Swapping residues in a minibinder for the FleQ domain

The target is the flagellar regulatory FleQ domain-containing protein from Gammaproteobacteria.

Target sequence: MDNTDGMIMVVNRSGSAAENLKELIEFMDAPNVCTATPAKWQQEIGDNRLEAVFIGPDLSDKDVRSLVDDIGKLDPNIPIVMLTEEDQE

Starting binder, the reference at the outset: SVVIREASLRVRVFMWDPDDPSRLVTVVATAYGTLEEDENGGEKITVYVFFDEENSEEARRVFEKAFENNPSWRRILALAALAALFQ

The two are predicted to dock like this:
């Protein structure tokens, strides 16, 4: 797996949930992963190239939509994947 | 090798249409992952992605175009499957 330049961001409200996912991804594949809240995600990019965003299940619909819109303004080609709760309707 | 874990998870993917960047399309997919371990303790993760039948033909087209424009989609969907396997 080539992890030279891209950063993967995990956006959650809960720091512990985001940190658990980050640690798992780093252990399995050792990619460049950063966690952030909806309020600070853009600041956390720093000097990195944002490769993709995972959205955790604890964001409100409003926060999800705002985040998706703002990421699209940055680069509409950035993949955005929302993880949902395992609530099987 | 031996499959030691497998899981699936429905995910919602947000895609901007590469032919019309003002158009946001939501795609529903199932990420299926397997974790295999060989005799030497090496690990291999395989990911399959299935579009749900409820997705429109437009959503499928947008995904195919996004895939052509950004080949890292396979890596990102593999990480989604990891989340499903180890949550």
């Amino acid at each position: 797996m080539d992890n030279t330049d891209g950063m993967i961001m995990v956006v959650n409200r809960s720091g512990s949930a985001a940190e658990n996912l980050k640690e798992l991804i780093e252990f399995m594949d050792a990619p460049n992963v950063c966690t952030a809240t909806p309020a600070k995600w853009q600041q956390e990019i720093g000097d990195n190239r944002l490769e993709a965003v995972f959205i955790g299940p604890d964001l409100s619909d409003k926060d999800v939509r705002s985040l998706v819109d703002d990421i699209g303004k940055l680069d509409p080609n950035i993949p955005i994947v929302m993880l949902t709760e395992e609530d099987q309707e | 090798s031996v499959v030691i874990r497998e899981a699936s998870l429905r995910v919602r993917v947000f895609m901007w249409d590469p032919d019309d960047p003002s158009r946001l399309v939501t795609v529903v997919a199932t990420a299926y992952g397997t974790l295999e371990e060989d005799e030497n303790g090496g690990e291999k993760i395989t990911v399959y992605v299935f579009f749900d039948e409820e997705n429109s033909e437009e959503a499928r087209r947008v995904f195919e175009k996004a895939f052509e424009n950004n080949p890292s989609w396979r890596r990102i969907l593999a990480l989604a499957a990891l989340a499903a396997l180890f949550q």

The structures and the binding outcomes below were all computed from predicted interfaces; nothing here has been measured in the laboratory.

1. The first mutant carried L to V at position 24 and I to V at position 45. In the reference, L24 on strand 2 lay against the target's R65 and V68, while I45 on strand 3 had no steady contact with the target. In simulations of the complex, this double mutant was predicted to bind less favorably than the reference, which therefore stayed unchanged. V24 kept V68 but lost R65, and the binder's R75 gained a salt bridge with the target's D29. Valine's smaller side chain probably covers less surface, though the I45 swap may have contributed.

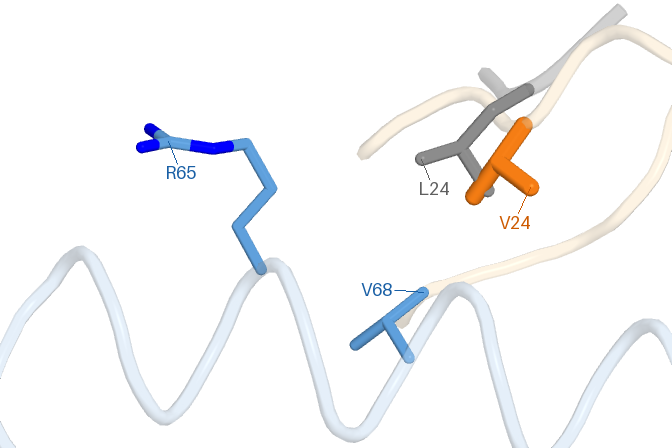
L24V in close-up, with the old side chain gray, the new one orange and the target's R65 and V68 blue. Throughout, dashed lines are the polar contacts of just the one model drawn; the text counts only contacts that most of the models share.

2. Next came R to L at position 12 and Q to Y at position 87. R12, on strand 1, paired backbone to backbone with the target's M82 and also rested its side chain there; Q87, at the chain's end, touched nothing steadily. The way I see it, the prediction makes this pair a non-event for binding. L12 kept the pairing and reached T84 as well, while Y87 only grazed the target's L24. The backbone pairing does not depend on arginine's charge, which may be why leucine was tolerated.

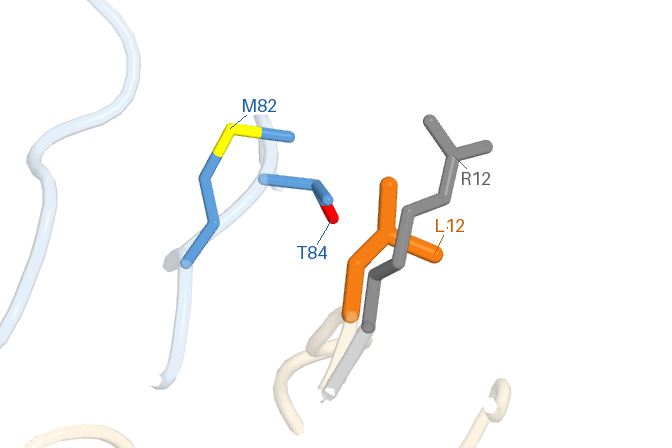
R12L in close-up, with the target's M82 and T84.

3. This mutant combined F to L at position 14 with S to A at position 72. F14, in the middle of strand 1, nestled among the target's V64, V68, I80 and M82 and paired with I80 through its backbone. S72, on helix 2, only brushed E51. The binder bearing both swaps was predicted to stick to the target far worse than the reference. L14 kept the pairing but lost V64, A72 still only brushed E51, and the binder's I76 lost P79. Leucine is smaller than phenylalanine and has no aromatic ring, so it likely filled the pocket less well.

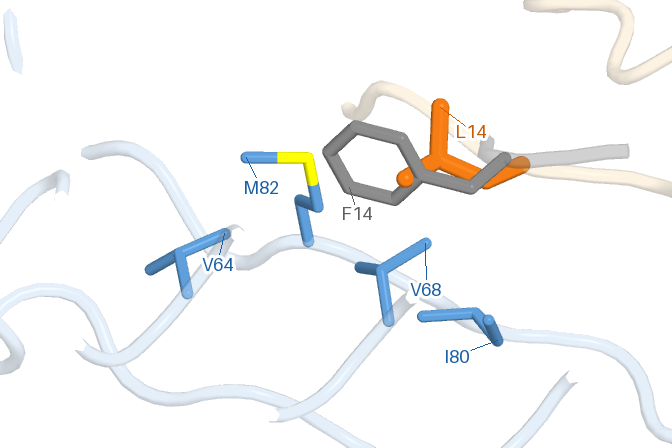
F14L in close-up, with the target's V64, V68, I80 and M82.

4. Here R became N at position 12, again with I to V at position 45. The starting contacts were as before: R12 on the target's M82, I45 on nothing steady. In simulations of the complex, this mutant was predicted to bind less favorably than the reference. Yet N12 kept both the pairing and the side-chain contact with M82, and V45 still touched nothing, so the contacts do not explain the loss or say which swap caused it.

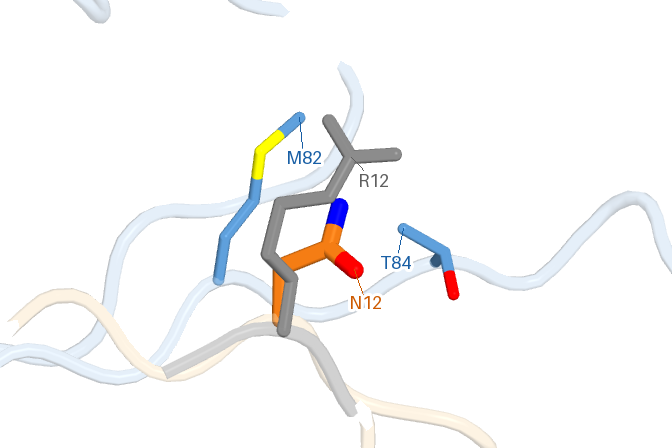
R12N in close-up, with the target's M82 and T84.

5. Two leucines on helix 2 changed together: L to M at position 77 and L to A at position 82. L77 merely skimmed the target's V81, whereas L82 sat against M28. The way I see it, the prediction scores this as another non-event for binding. M77 skimmed V81 as before, A82 still met M28, and the binder's R75 added contact with E51. With both original contacts preserved, a level result is unsurprising.

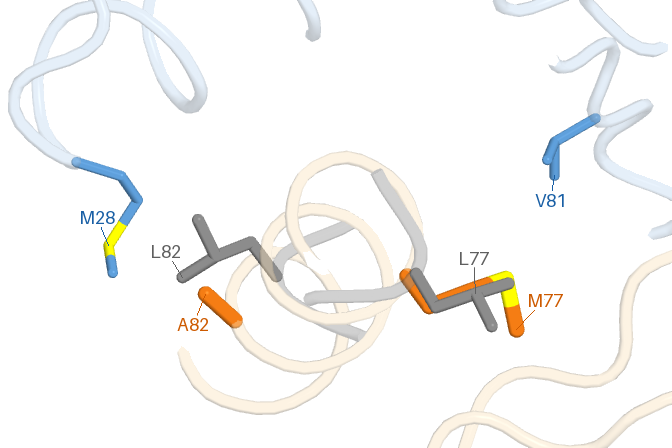
L77M and L82A in close-up, with the target's M28 and V81.

6. This mutant paired L to M at position 9 with R to H at position 12, both on strand 1. L9 lightly touched the target's L83 and E86; R12 held M82 as described. The binder with these swaps was predicted to stick to the target as well as the reference. M9 settled more firmly on L83, and H12 kept its M82 contacts while reaching T84. The preserved backbone pairing again probably matters more than the side chain at position 12.

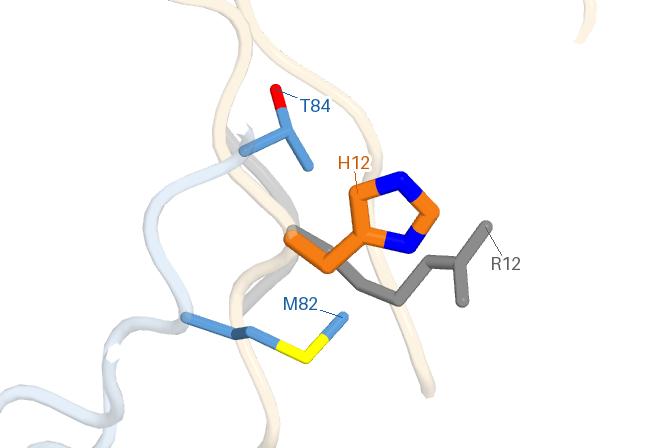
R12H in close-up, with the target's M82 and T84.

7. Position 14 changed again, F to V, alongside A to Y at position 80. F14 filled the space between the target's V64, V68, I80 and M82; A80, on helix 2, leaned on F54. In simulations, the mutant was predicted to bind far less favorably than the reference. V14 kept I80 and M82 but lost V64 and V68, and the binder's V11 lost V81. Y80 met F54 and L83, W16 gained I80 and L79 gained M28, without rescuing the design. Valine is probably too small to replace phenylalanine here, though the bulky tyrosine could share the blame.

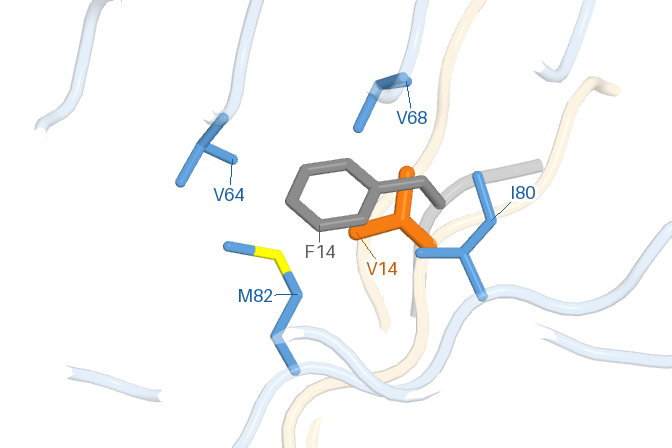
F14V in close-up, with the target's V64, V68, I80 and M82.

8. The next pair was F to Y at position 14 and L to N at position 77. F14 had its four hydrophobic neighbors and its pairing with I80, and L77 its faint touch on V81. The way I see it, the computed result is a heavy loss for binding. Y14 kept every contact F14 had, while the binder's N77 touched nothing steadily and R12 lost its side-chain contact with M82. Both swaps put a polar group where the surroundings are greasy, a plausible cost that cannot be assigned to either one.

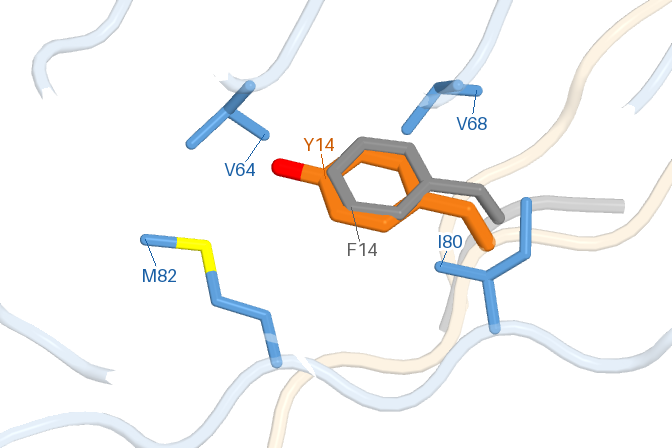
F14Y in close-up, with the target's V64, V68, I80 and M82.

9. L became F at position 24 and N became S at position 70. L24 lay on the target's R65 and V68; N70, in a loop, used its side chain to hydrogen-bond the backbone of the target's N77. The binder bearing the pair was predicted to stick to the target worse than the reference. F24 kept both neighbors, but S70 made no steady contact, and the binder's I76 lost P79. The missing hydrogen bond is a likely contributor, since serine's side chain is shorter.

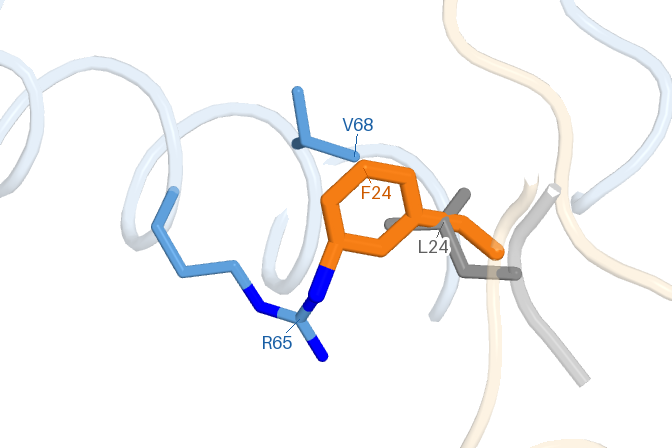
L24F in close-up, with the target's R65 and V68.

10. F to L at position 14 returned, now with E to G at position 43. F14's contacts were those already described, and E43 on strand 3 had no steady contact with the target. In simulations, this mutant was predicted to bind far less favorably than the reference. L14 again lost V64 while keeping V68, I80, M82 and the pairing, and G43 touched nothing. F14L had now fallen far short beside two different partners, which points to leucine's poorer fit as a shared cause.

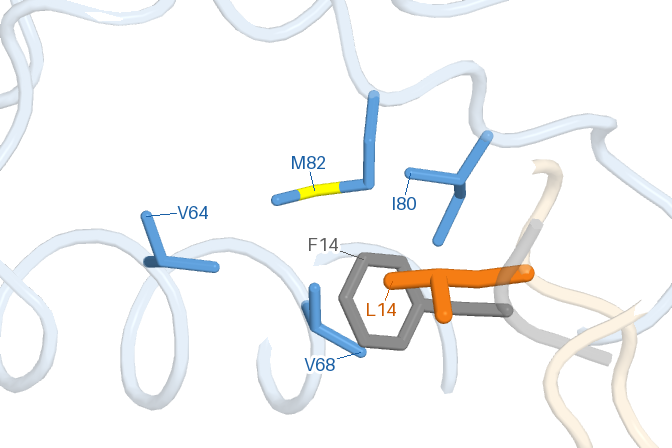
F14L in close-up, with the target's V64, V68, I80 and M82.

11. On helix 2, I became R at position 76 and A became I at position 80. I76 was buried against the target's A52, F54, P79 and V81, with A80 beside it on F54. The way I see it, the prediction makes this pair a severe loss for binding. The complex could not be modelled reliably, so no new contacts can be described. Arginine's charge is probably unwelcome on such a hydrophobic patch, but the larger residue at position 80 may also have hurt.

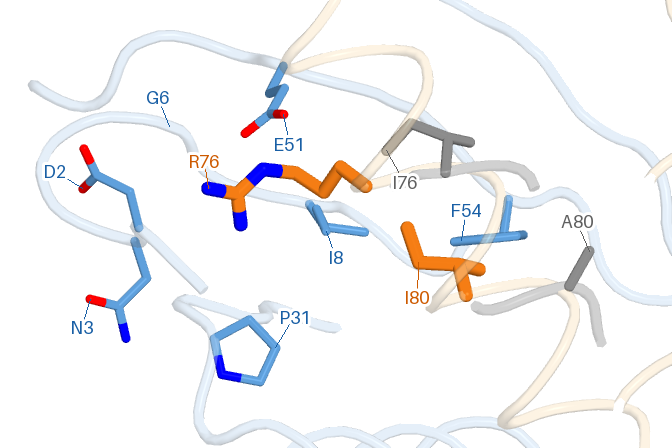
I76R and A80I laid onto the earlier design's pose, near the target's D2, N3, G6, I8, P31, E51 and F54.

12. This mutant had R to K at position 12 and E to N at position 43. R12 held M82 by backbone and side chain, and E43 touched nothing steadily. The binder was predicted to stick to the target as well as the reference. K12 kept both kinds of contact, and N43 remained without any. Lysine keeps arginine's positive charge and much of its length, so the match is reasonable.

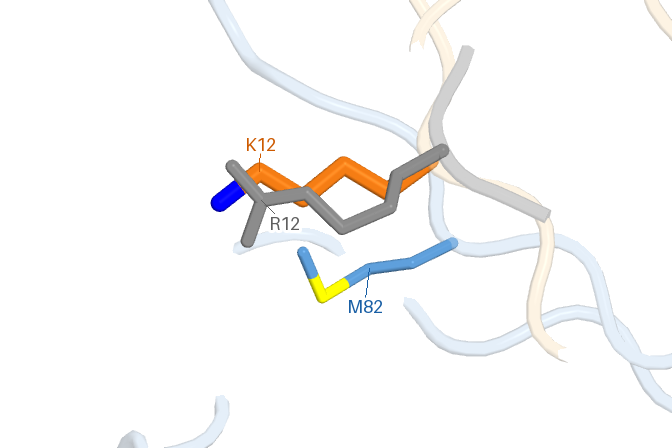
R12K in close-up, with the target's M82.

13. Two residues on helix 1 changed: V to I at position 62 and F to L at position 63. Neither had a steady contact with the target. In simulations, this mutant was predicted to bind about as favorably as the reference. Neither new side chain made contact either, so little change at the interface would be expected from such hydrophobic-for-hydrophobic swaps.

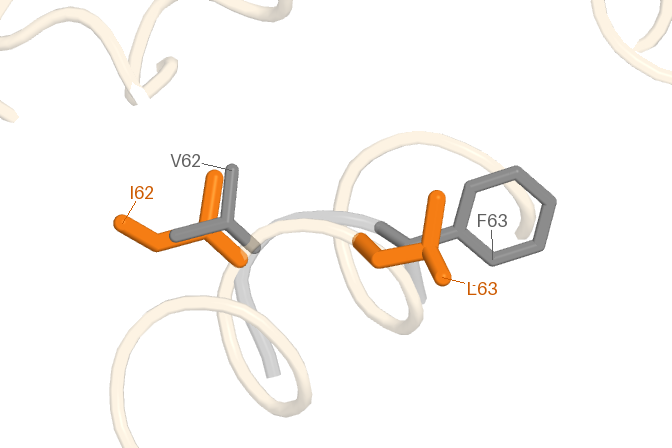
V62I and F63L in close-up, with no target residue near enough to be drawn.

14. On helix 2, S became R at position 72 and A became I at position 83. S72 only brushed the target's E51, and A83 only brushed L21. The way I see it, the prediction makes this pair a gain for binding, and both swaps passed into the new reference. R72 formed salt bridges with E51 and D75, hydrogen-bonded the backbones of L50 and E51, and covered I78 and P79, despite lying near the like-charged R49. I83 settled among L21, L24, I25 and F54. Opposite charges and added hydrophobic contact both plausibly helped; their shares are unknown.

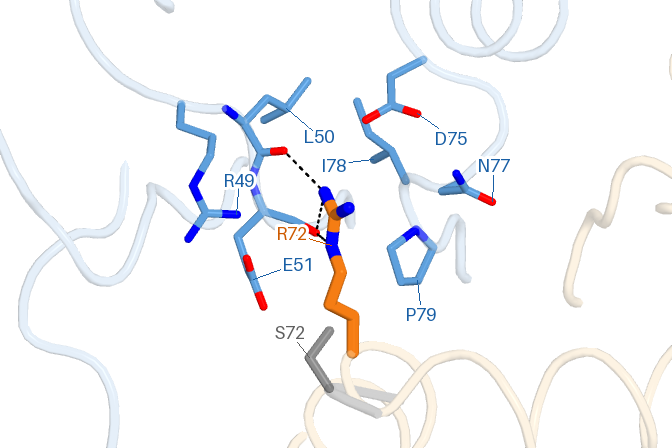
S72R in close-up, with the target's R49, L50, E51, D75, N77, I78 and P79.

15. Against that new reference, R became L at position 72 and A became M at position 80. R72 carried the salt bridges and hydrogen bonds just described, and A80 lightly touched F54. The binder bearing both swaps was predicted to stick to the target worse than the reference. L72 kept only E51 and P79, without any salt bridge. M80 reached F54 and V81 and L79 gained M28, but N70 lost its hydrogen bond to the target's N77, W73 lost I80 and I76 lost V81. Leucine's lack of charge beside acidic residues is a likely part of the loss.

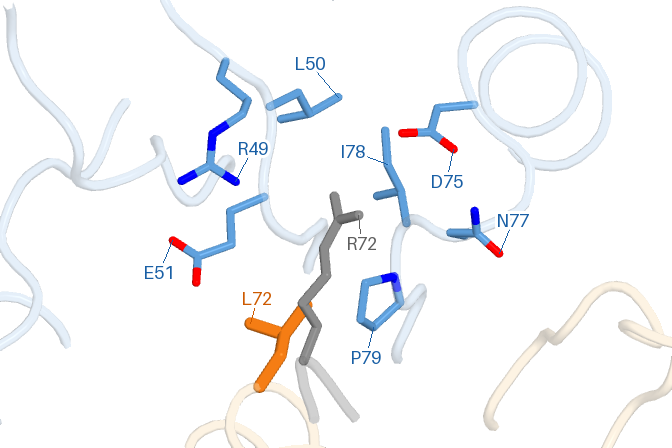
R72L in close-up, with the target's R49, L50, E51, D75, N77, I78 and P79.

16. Position 72 changed once more, R to W, with A to V at position 80. The reference still had R72 bridging E51 and D75, and A80 lightly on F54. In simulations, the mutant was predicted to bind less favorably than the reference. W72 met only I8, V80 grazed F54 and V81, and the binder's W73 lost I80. Tryptophan is large but uncharged, so it probably could not replace the salt bridges.

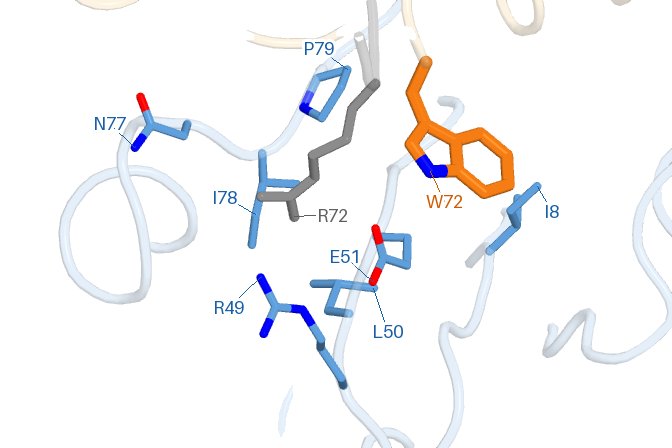
R72W in close-up, with the target's I8, R49, L50, E51, N77, I78 and P79.

17. On strand 1, R became L at position 12 and W became R at position 16. R12 held M82, while W16 spread over V68, D69, G72 and P76. The way I see it, this pair is a predicted gain for binding, and both swaps were carried into the reference. L12 kept its M82 contacts; R16 kept only G72 and P76. Elsewhere, V11 gained L83 and P21 gained P76. Position 16 itself lost contacts, so the contacts do not clearly explain the improvement.

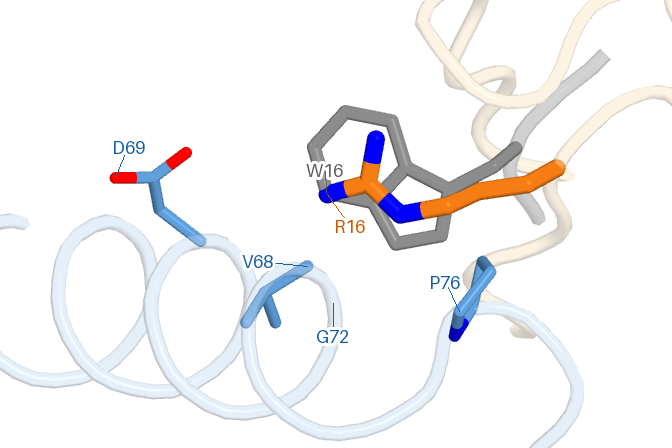
W16R in close-up, with the target's V68, D69, G72 and P76.

18. F became P at position 14 and R became L at position 75. F14 had its hydrophobic pocket and its pairing with I80; R75, on helix 2, formed salt bridges with D29 and E51. The binder with both swaps was predicted to stick to the target worse than the reference, which was kept. P14 lost V64 and the pairing, and L75 barely met I8. V11 lost L83, P21 lost P76 and W73 lost I80. Proline suits strand pairing poorly and leucine cannot form salt bridges, so either swap could have done harm.

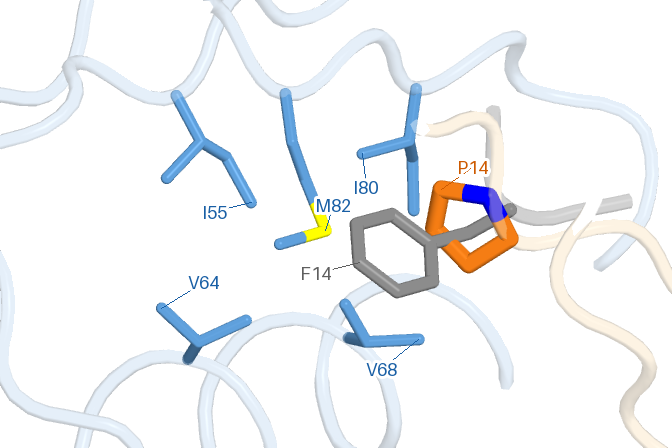
F14P in close-up, with the target's I55, V64, V68, I80 and M82.

19. V became L at position 13 and L became G at position 82. V13, on strand 1, lightly touched I80 and V81; L82, on helix 2, sat on M28. In simulations, this mutant was predicted to bind more favorably than the reference, and both swaps were kept. L13 rested firmly on V81, while G82 only grazed M28. L79 gained I8 and F86 gained F27 and M28, though L9 and V11 each lost L83. Leucine's larger hydrophobic side chain may have helped at position 13; glycine's part is unclear.

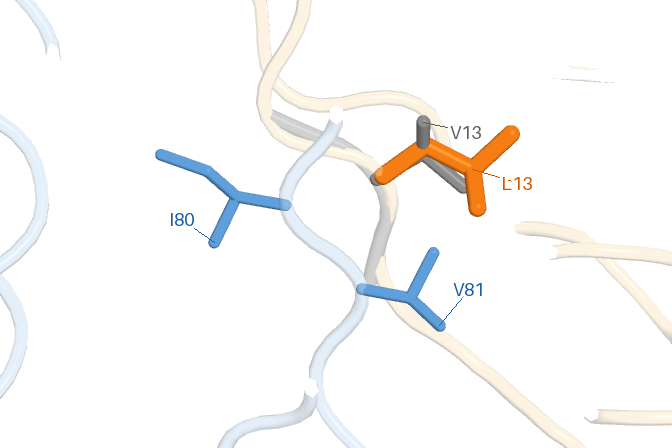
V13L in close-up, with the target's I80 and V81.

That last mutant was the best overall, with a large predicted improvement over the starting binder and a confidently modelled interface. It carries R12L, V13L, W16R, S72R, L82G and A83I.

Final binder sequence: SVVIREASLRVLLFMRDPDDPSRLVTVVATAYGTLEEDENGGEKITVYVFFDEENSEEARRVFEKAFENNPRWRRILALAAGIALFQ

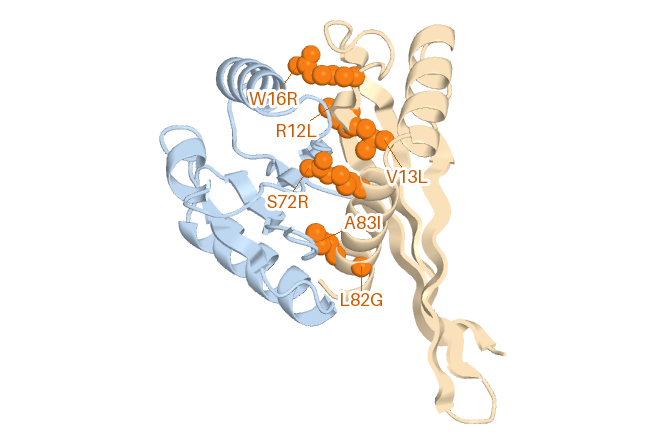
The whole final complex, with the target pale blue, the binder pale orange and the side chains that differ from the start shown as orange spheres.

What this target wants from a binder, as far as the predictions go, is a strand that pairs with its edge at I80, M82 and T84, and a helix that lays hydrophobic side chains over its greasy surface. Position 14 is the strand's anchor and favors phenylalanine: mutants with leucine, valine, tyrosine or proline there all lost, leucine beside two different partners. Position 12 is more forgiving, since leucine, histidine and lysine all held level or better; asparagine lost, but only alongside I45V. Leucine at position 13 and arginine at position 16 are favored, each seen only within a winning pair.

On the helix, position 72 favors arginine, facing the acidic E51 and D75; leucine and tryptophan there both lost, each with a change at position 80. Position 83 suits isoleucine, facing L21, I25 and F54. Position 76 should probably stay hydrophobic, and position 80 small, because every larger residue tried there belonged to a losing mutant, though never alone. Position 82 can apparently be trimmed. Leucine at 24, asparagine at 70 and arginine at 75 are best kept, with the same doubt about paired swaps. Above all, the predictions warn against shrinking or adding polarity to the phenylalanine at 14, and against giving up charge at 72.